Client: How does the starting antibody Fv sit on its target, an Hpt domain-containing protein from Sunxiuqinia elliptica?

Target: MSNKKNITSYSLKTVRAFAQDDEQSLRLILQSFVSSSQENLQRLKHDLKEGDSDELAELAHKMLAMFRQLEADEIVQLLKQLEEKNTPFEQREARAQQVIPLIEQLLQEIKTSYQLH

Starting design: VH: EVQLQESGPSLVKPSQTLSLTCSVTGDSVTSNVWSWIRKFPGNKLEYMGYINYGGSTFYHPSLKSRISITRDTSKNQYYLQLNSVTTEDTATYYCARNSGKYWGQGTSVTVSS VL: DIVLTQSPATLSVTPGDSVSLSCRASQSVLILLHWYQQKSHESPRLLIKYASTLESGIPSRFSGSGSGTDFTLSINSVETEDFGMYFCQQKLDDLYTFGGGTKLEIK

Predicted complex (target, then binder):
Amino acid sequence: MSNKKNITSYSLKTVRAFAQDDEQSLRLILQSFVSSSQENLQRLKHDLKEGDSDELAELAHKMLAMFRQLEADEIVQLLKQLEEKNTPFEQREARAQQVIPLIEQLLQEIKTSYQLH
Amino acid sequence: EVQLQESGPSLVKPSQTLSLTCSVTGDSVTSNVWSWIRKFPGNKLEYMGYINYGGSTFYHPSLKSRISITRDTSKNQYYLQLNSVTTEDTATYYCARNSGKYWGQGTSVTVSS
Amino acid sequence: DIVLTQSPATLSVTPGDSVSLSCRASQSVLILLHWYQQKSHESPRLLIKYASTLESGIPSRFSGSGSGTDFTLSINSVETEDFGMYFCQQKLDDLYTFGGGTKLEIK
């Protein structure tokens, strides 16, 4: 079985509603989501390297809003754990290391499915 | 509210050691990354180094042989030690949380014979 | 070292003008570029983090853009409290370097 069979589930129902059944609008929204998420991954990896607990929580909070819109429940659960400052940083770091590949796989699947750049 | 305050001498003689203290309130020195930055006459900023949550340090390569950044978790303080100073080390010294959101007020240090 | 070159060195403007300040990196720093304001006798104040994210409490007339090597800080309708020094800082490697600064002064 390939790793793609274990990609976290998601739904584009909310995003399609925002696009009002217009495929060009849908692609623009998804491209913006992919671009923003790629930048947030760069930031996430940097915050982990620096051990910056507050920045990590702030970024997780920002990312939660976007992934809730996609109903990506596994990613949302892991981001909630990153947001929690009362959890020891080493535990949050472990959760971040789990969520990064899930987000990367989700973004790649969306890029492939909608032929985004 | 996170607050940082530098303390230490304002005048140091050449070849001596500059020792500065940063007192932190509202956060722990064992959380986040804590840095020292200095501003030279002429408004040039130089990042000197950091101590991270686990106690690991980074130092500017040009200072590596002379600099030490340490902490005392019981006092919630971290320290800058700069050995063998010269007049070129005259600057305003800042402690900061590395995110850049919180800075001390700065302390002016003159190195003069 | 990653060198950040800020331009112009000095920008003289009248309150109400809109301005853009440039920061160029000697190599790509991705989005790991931050902007600070420093007024006389004050500590640096973080304005923009990660190239374009406005820091909490900073007025919305400030904005940042760019990635890679070319970055811009924009101030829409400069106010009298905005005059002072502006610095960019990169955080790609552990040696975090600053630009030389742009002085924003009243015309």
């Amino acid at each position: 079985m390939s790793n793609k069979k274990n990609i976290t589930s998601y739904s584009l129902k909310t995003v399609r509603a925002f696009a009002q059944d217009d495929e060009q609008s849908l692609r623009l929204i998804l491209q913006s989501f992919v671009s923003s998420s790629q930048e947030n991954l760069q930031r996430l990896k940097h915050d982990l390297k620096e051990g910056d607990s507050d920045e990590l929580a702030e970024l997780a909070h920002k990312m939660l809003a976007m992934f809730r819109q996609l109903e990506a429940d596994e990613i949302v659960q892991l981001l909630k754990q990153l947001e929690e400052k009362n959890t020891p940083f080493e535990q949050r770091e472990a959760r971040a290391q789990q969520v990064i590949p899930l987000i990367e796989q989700l973004l790649q699947e969306i890029k492939t499915s909608y032929q985004l750049h | 509210e996170v607050q940082l305050q530098e303390s230490g001498p304002s005048l140091v003689k050449p070849s001596q050691t500059l020792s500065l203290t940063c007192s932190v309130t509202g956060d722990s020195v064992t959380s986040n990354v804590w840095s020292w930055i200095r501003k030279f006459p002429g408004n040039k900023l130089e990042y000197m180094g950091y101590i991270n949550y686990g106690g690991s340090t980074f130092y500017h390569p040009s200072l590596k042989s002379r600099i030490s950044i340490t902490r005392d978790t019981s006092k919630n303080q971290y320290y800058l030690q700069l050995n063998s100073v010269t007049t070129e080390d005259t600057a305003t010294y800042y402690c900061a949380r590395n995110s850049g959101k919180y800075w001390g007020q700065g302390t002016s240090v003159t190195v003069s014979s | 070292d990653i060198v950040l070159t800020q331009s112009p060195a000095t920008l003289s403007v009248t309150p109400g003008d809109s301005v853009s300040l440039s920061c160029r990196a000697s190599q790509s720093v991705l989005i790991l570029l931050h902007w600070y304001q420093q007024k006389s006798h004050e500590s640096p104040r973080l304005l923009i983090k990660y190239a374009s994210t406005l820091e909490s409490g900073i007025p919305s007339r400030f904005s940042g853009s760019g990635s890679g090597t070319d970055f811009t800080l924009s101030i829409n309708s400069v106010e009298t409290e905005d005059f002072g020094m502006y610095f960019c800082q990169q955080k790609l490697d552990d040696l975090y370097t600053f630009g030389g600064g742009t002085k924003l002064e009243i015309k």

Consultant: It covers a largely acidic patch of helices and a connecting loop. Heavy Val33, heavy Asn98 and light Tyr96 gather around target Glu50, while the light chain's CDR-L1 and CDR-L2 loops lie along target Glu39 to Asp47. Numbering is sequential along each chain. All structures and binding effects here are computed, not measured, and may be mistaken.

Client: What does light L32R do?

Consultant: It ranks far worse than the start, our reference. Light Leu32 rests against target His46, whereas the arginine variant has no reliable placement. A long, charged side chain may fit poorly against that ring.

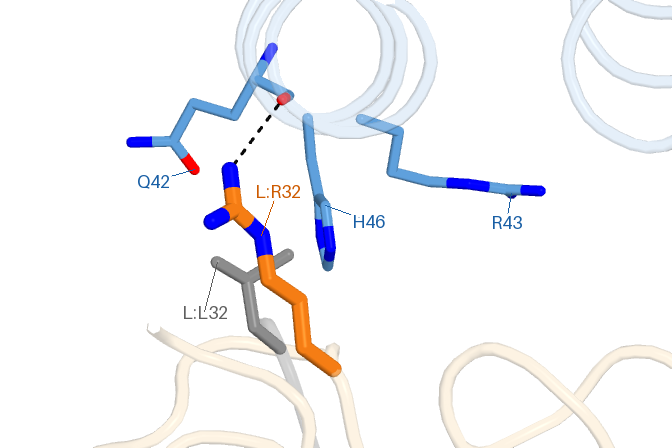
Light L32R near target Gln42, Arg43 and His46, with the old side chain gray, the new one orange and target residues blue. Each close-up shows one of several predicted models, with close polar atoms joined by dashes; the text counts only contacts that most of the models share.

Client: What about heavy T30K, heavy S99D and light I31F together?

Consultant: That variant is predicted to bind worse. In the reference, heavy Thr30 has no lasting contact, heavy Ser99 grazes target Asp52 and Glu55, and light Ile31 leans on target Glu39. Where the two new charges and the ring would sit is uncertain, and no single edit can be blamed.

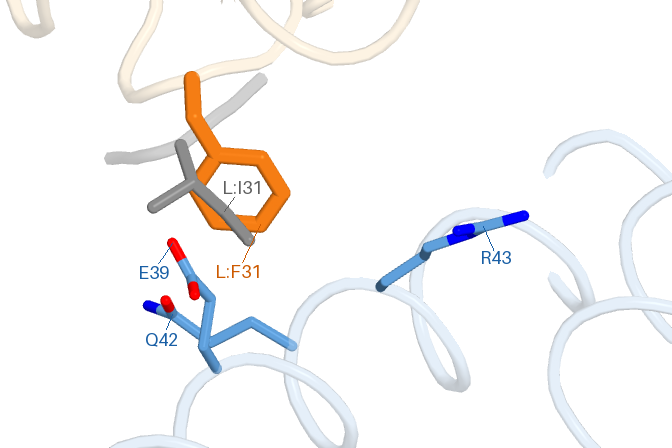
Light I31F beside target Glu39, Gln42 and Arg43.

Client: And heavy S99D alone?

Consultant: It is predicted to diminish binding sharply, and no dependable pose emerges. The edit puts a negative charge in CDR-H3 where serine brushes target Asp52 and Glu55, so repulsion is plausible in these particular surroundings.

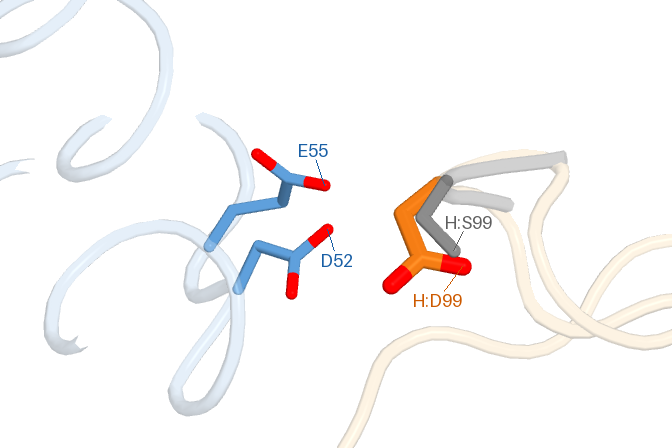
Heavy S99D laid onto the reference pose, with target Asp52 and Glu55.

Client: How does light L92W fare?

Consultant: It ranks worse. Light Leu92, in CDR-L3, only skims target Lys49. Tryptophan adds considerable bulk, but the variant's placement is uncertain and the contacts don't explain the loss.

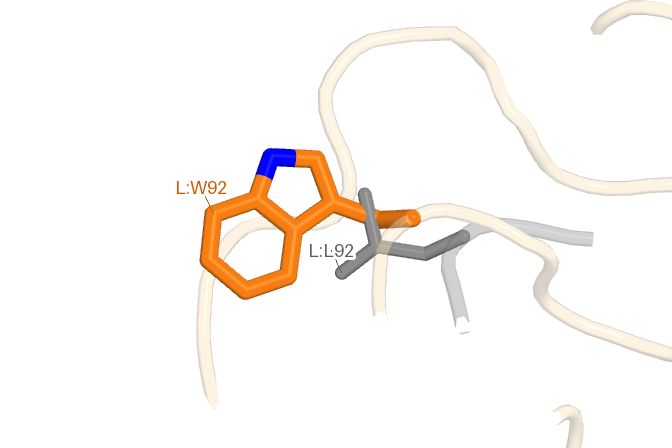
Light L92W, with no target residue near enough to draw.

Client: Suppose we combine heavy N32E, light I31R and light L32T?

Consultant: The combination is predicted to be very harmful. Heavy Asn32 hydrogen-bonds to the backbone of target Ser53, and light Ile31 and Leu32 lie against target Glu39 and His46. No trustworthy new contacts emerge. Adding acid near an acidic loop or losing two hydrophobic side chains could each contribute.

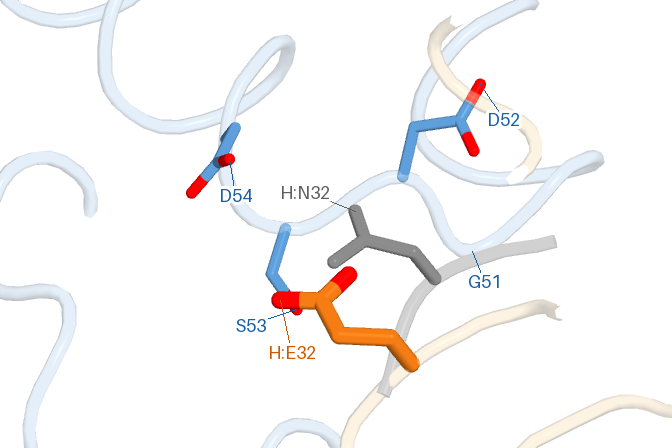
Heavy N32E beside target Gly51, Asp52, Ser53 and Asp54.

Client: What happens with heavy N32A?

Consultant: It ranks better and becomes the reference. The hydrogen bond to target Ser53 disappears, and alanine just grazes target Glu50 and Gly51. Meanwhile, heavy Arg97 gains a salt bridge to target Asp52, and heavy Asn98 settles against target Glu50. The smaller side chain may let its neighbours sit more favorably.

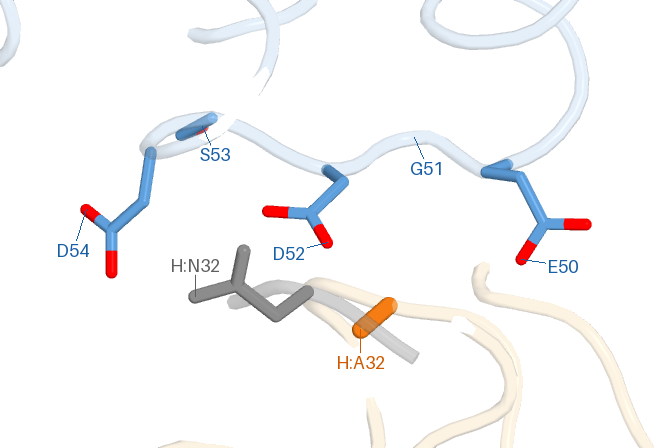
Heavy N32A with target Glu50 through Asp54.

Client: And light Y50F?

Consultant: Predicted binding is far worse. Light Tyr50 rests on target Arg43 and His46 and hydrogen-bonds to target Asp47. Phenylalanine keeps the ring but lacks the hydroxyl, and the variant finds no convincing position, which suggests that this hydrogen bond matters.

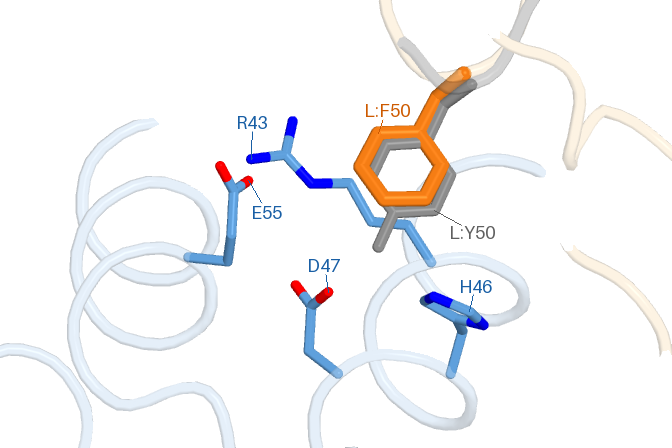
Light Y50F among target Arg43, His46, Asp47 and Glu55.

Client: What of heavy S99G with light L32T and light T53D?

Consultant: They rank far worse, leaving the pose unresolved. In the reference, heavy Ser99 brushes target Glu50 and Asp52, light Leu32 meets target His46, and light Thr53 just reaches target Arg43. Glycine may loosen CDR-H3 and threonine offers less hydrophobic surface, but the three effects can't be separated.

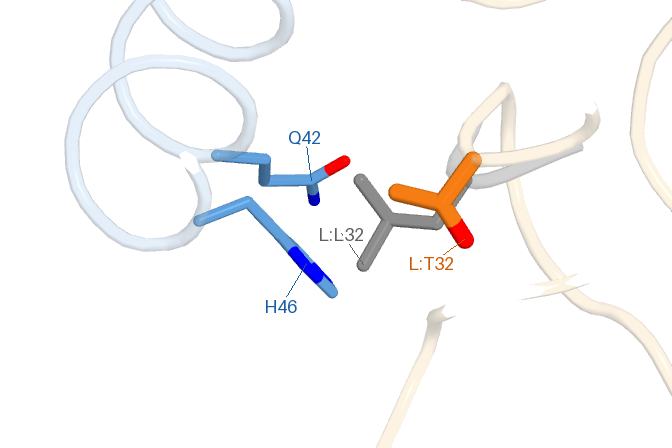
Light L32T near target Gln42 and His46.

Client: How about heavy N98G, heavy S99R and light I31V?

Consultant: This variant is predicted to bind far worse and can't be placed reliably. Glycine removes the heavy Asn98 side chain, which lies against target Glu50 and hydrogen-bonds to it. Valine shortens light Ile31, which contacts target Glu39 and Gln42. Either loss might outweigh any attraction between the new arginine and the acidic patch.

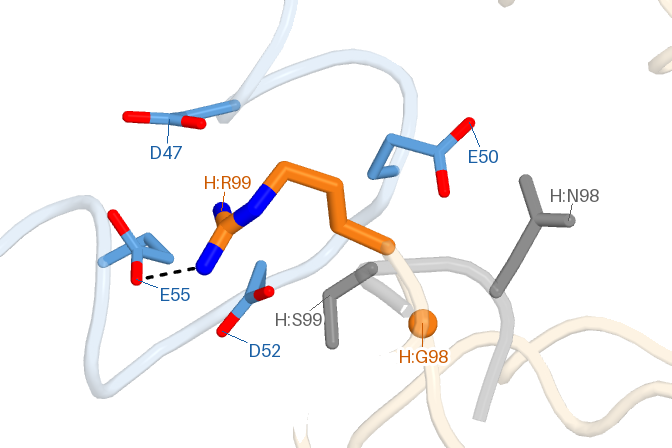
Heavy S99R and N98G with target Asp47, Glu50, Asp52 and Glu55.

Client: What does light I31F do by itself?

Consultant: It is predicted to be strongly harmful. Light Ile31 fits against target Glu39 and Gln42, and its backbone hydrogen-bonds to the latter. A rigid ring may be hard to accommodate in this reference's arrangement, though no clear pose is available to confirm that.

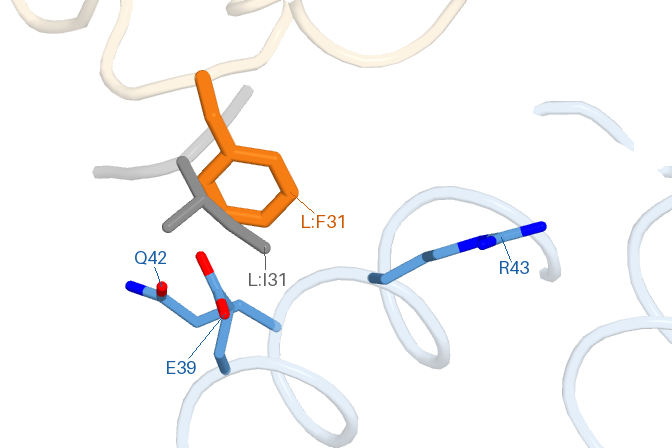
Light I31F with target Glu39, Gln42 and Arg43.

Client: And heavy K101R?

Consultant: It ranks about the same, so the reference keeps lysine. Heavy Lys101 has no persistent contact here, while arginine forms salt bridges to target Glu55 and Glu58. However, light Tyr96 loses its hydrogen bond to target Glu50, and the gain and loss may cancel.

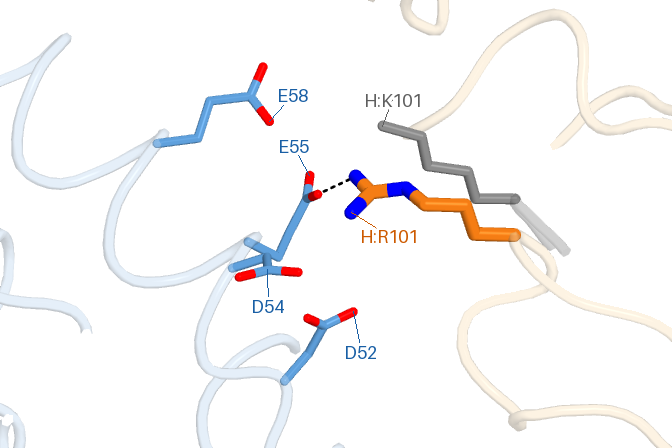
Heavy K101R near target Asp52, Asp54, Glu55 and Glu58.

Client: What comes of heavy Y53F, heavy R97L and light I31L?

Consultant: Together they are predicted to diminish binding. Heavy Phe53 keeps tyrosine's contacts with target Glu50 and Gly51, but heavy Leu97 gives up the salt bridge to target Asp52. Light Leu31 stays on target Glu39 while trading Gln42 for Arg43.

Elsewhere, heavy Ser99 replaces heavy Asn98 in hydrogen-bonding to target Glu50, and heavy Lys101 pairs with target Asp52. Target His46 loses its contact with light Leu32 and a hydrogen bond from the light Lys91 backbone. The gains apparently don't cover the losses.

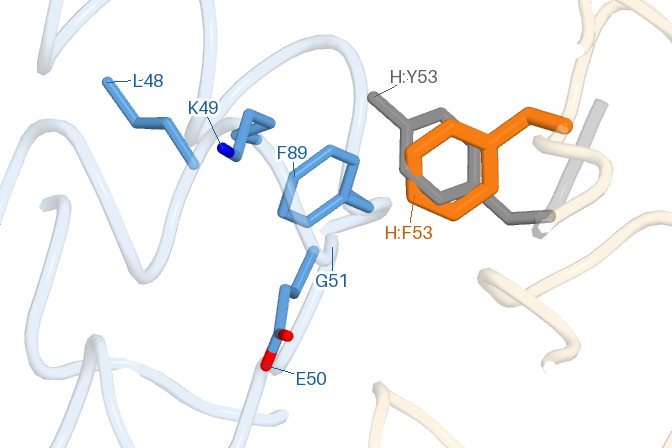
Heavy Y53F beside target Leu48 through Gly51 and Phe89.

Client: What about heavy V33R, heavy S99D and light I31F?

Consultant: This variant ranks far better, and all three edits join the reference. Heavy Val33 simply rests on target Glu50; arginine keeps that contact and adds a salt bridge to it. It also hydrogen-bonds to the target Lys49 backbone, despite that lysine's nearby positive charge. Heavy Asp99 presses against target Asp52, close to the like charges of Asp54 and Glu55. Light Phe31 lies on target Gln42 and Arg43 instead of Glu39 and Gln42.

Around them, heavy Asn98 gains a hydrogen bond to target Asp52, and heavy Lys101 bridges to target Glu55 and Glu58. Heavy Arg97 lets go of target Asp52, and heavy Tyr53 and Asn98 lose their packing against target Glu50.

Heavy S99D and light I31F each rank far worse alone in earlier references, so their effects seem to depend on context. Heavy Arg33 may support an arrangement that accommodates them, but no variant isolates V33R.

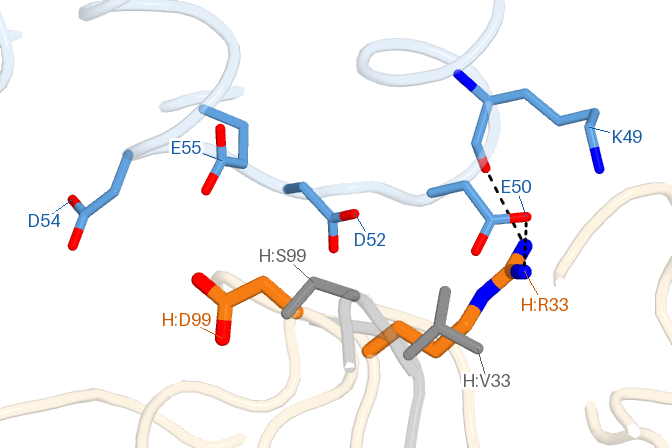
Heavy V33R and S99D with target Lys49, Glu50, Asp52, Asp54 and Glu55.

Client: How does heavy N98K compare?

Consultant: It is predicted to bind far worse, with no settled pose. Heavy Asn98 hydrogen-bonds to both target Glu50 and Asp52. Lysine complements their charge, but probably can't reproduce the geometry of the short amide.

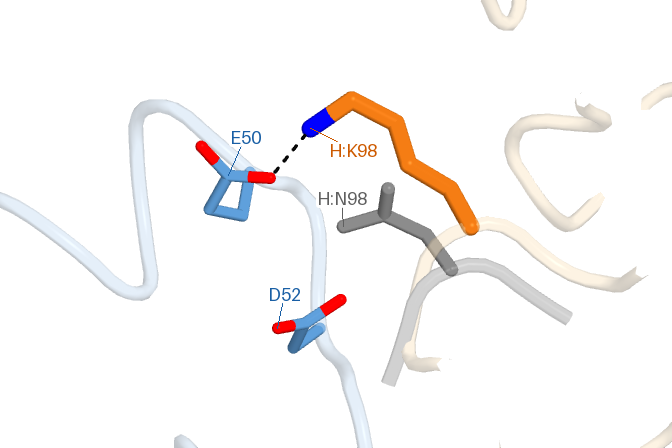
Heavy N98K beside target Glu50 and Asp52.

Client: And light K91Y?

Consultant: That edit ranks far worse. Light Lys91 forms salt bridges to target Glu50 and Asp52. Tyrosine's contacts are uncertain, but a bulky neutral ring would likely leave those acids less well compensated.

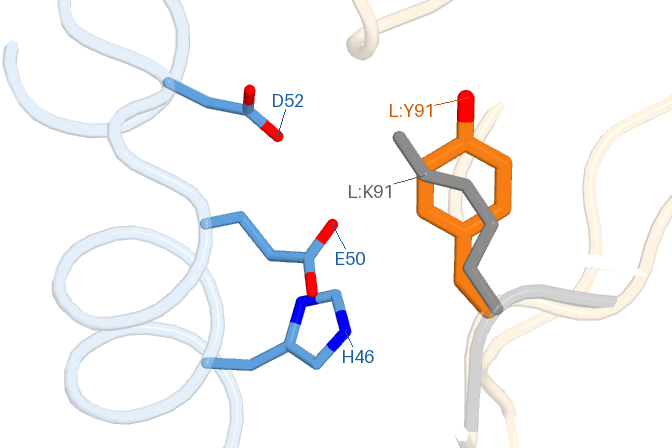
Light K91Y laid onto the reference pose, with target His46, Glu50 and Asp52.

Client: What if heavy T30D, heavy R97Y and light Y96Q come together?

Consultant: They are predicted to diminish binding greatly, and the new arrangement is unclear. Heavy Thr30 has no regular partner, but heavy Arg97 pairs with target Asp54, and light Tyr96 both touches and hydrogen-bonds to target Glu50. Losing those contacts could matter, as could making the binder more negative.

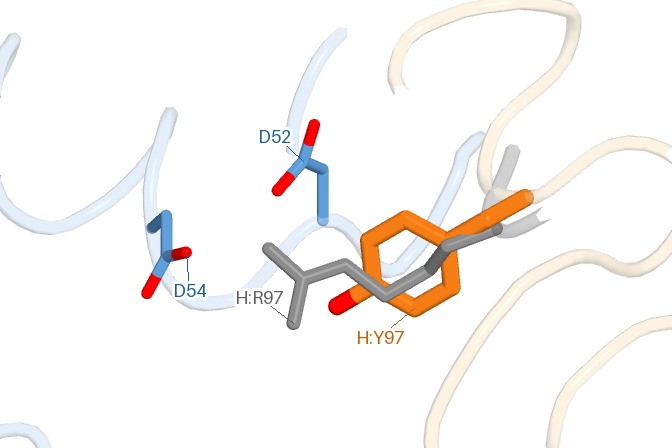
Heavy R97Y near target Asp52 and Asp54.

Client: What does heavy R33Y do?

Consultant: It is predicted to be very harmful and yields no credible pose. Heavy Arg33 engages target Glu50 and the Lys49 backbone. Tyrosine can pack and donate a hydrogen bond but can't form a salt bridge, so arginine's charge and reach appear important here.

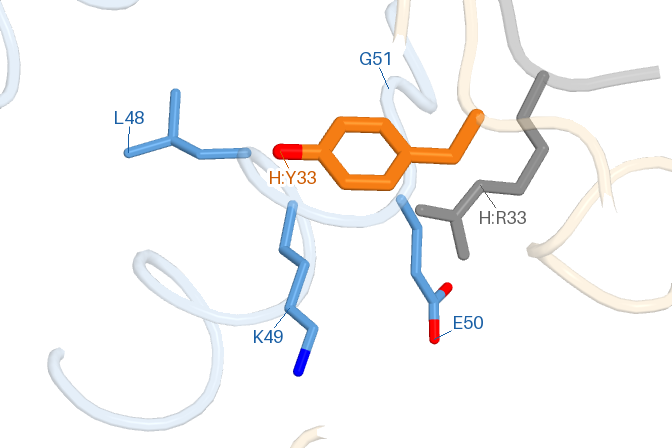
Heavy R33Y with target Leu48, Lys49, Glu50 and Gly51.

Client: And light L32V?

Consultant: It is predicted to be harmless but no improvement, so leucine stays. Both side chains rest on target His46. Light Tyr50 gains packing and a hydrogen bond there while leaving target Glu55. Heavy Arg33 escapes the charge of target Lys49, and light Lys91 loses its bridge to target Asp52. A smaller hydrophobic residue seems sufficient.

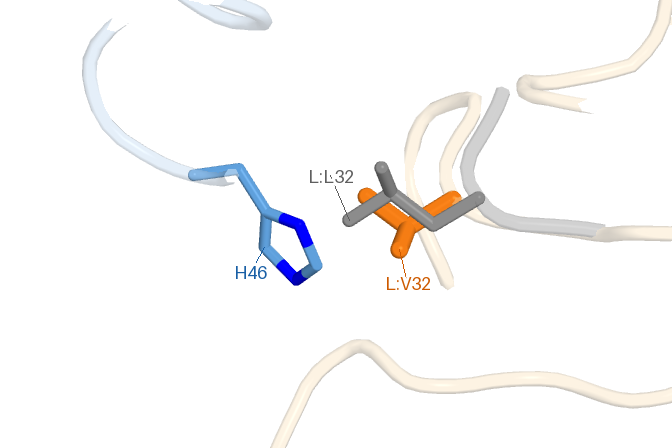
Light L32V beside target His46.

Client: Which design ranks best overall?

Consultant: The one carrying heavy N32A, V33R and S99D with light I31F. It ranks far better than the start, with moderate confidence in its predicted interface.

Final design: VH: EVQLQESGPSLVKPSQTLSLTCSVTGDSVTSARWSWIRKFPGNKLEYMGYINYGGSTFYHPSLKSRISITRDTSKNQYYLQLNSVTTEDTATYYCARNDGKYWGQGTSVTVSS VL: DIVLTQSPATLSVTPGDSVSLSCRASQSVLFLLHWYQQKSHESPRLLIKYASTLESGIPSRFSGSGSGTDFTLSINSVETEDFGMYFCQQKLDDLYTFGGGTKLEIK

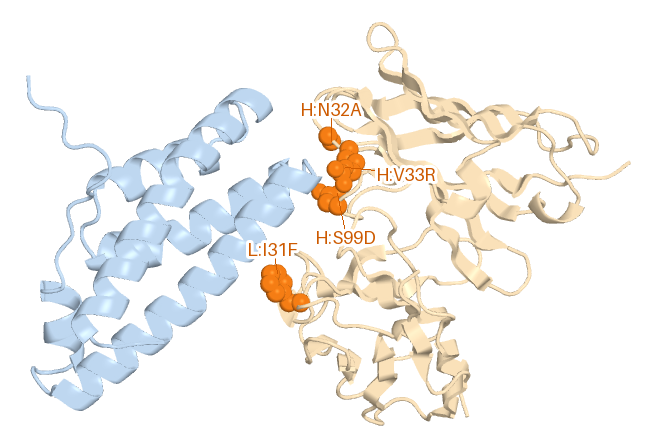
The whole final complex, with the target pale blue, the binder pale orange and side chains that differ from the start as orange spheres.

Client: So what does this target want from a binder?

Consultant: The predictions favor well-placed positive charges and hydrogen-bond donors around target Glu50 and Asp52: arginine at heavy 33, a short amide at heavy 98, lysine at light 91 and tyrosine at light 96. Further salt bridges join heavy Arg97 to target Asp54, heavy Lys101 and light Lys49 to target Glu55 and Glu58, and light Asp94 to target Lys49.

They also favor tyrosine at light 50, with its hydroxyl on target Asp47, leucine or valine at light 32 against target His46, and a small residue at heavy 32. Heavy Tyr53 supplies a ring against target Gly51 and Phe89.

They disfavor tyrosine in place of heavy Arg33 or light Lys91, tryptophan at light 92, and indiscriminate positive charge, such as lysine at heavy 98 or arginine at light 32. Heavy Asp99 and light Phe31 rank well only in the company of heavy Arg33, so the predictions favor keeping those three together.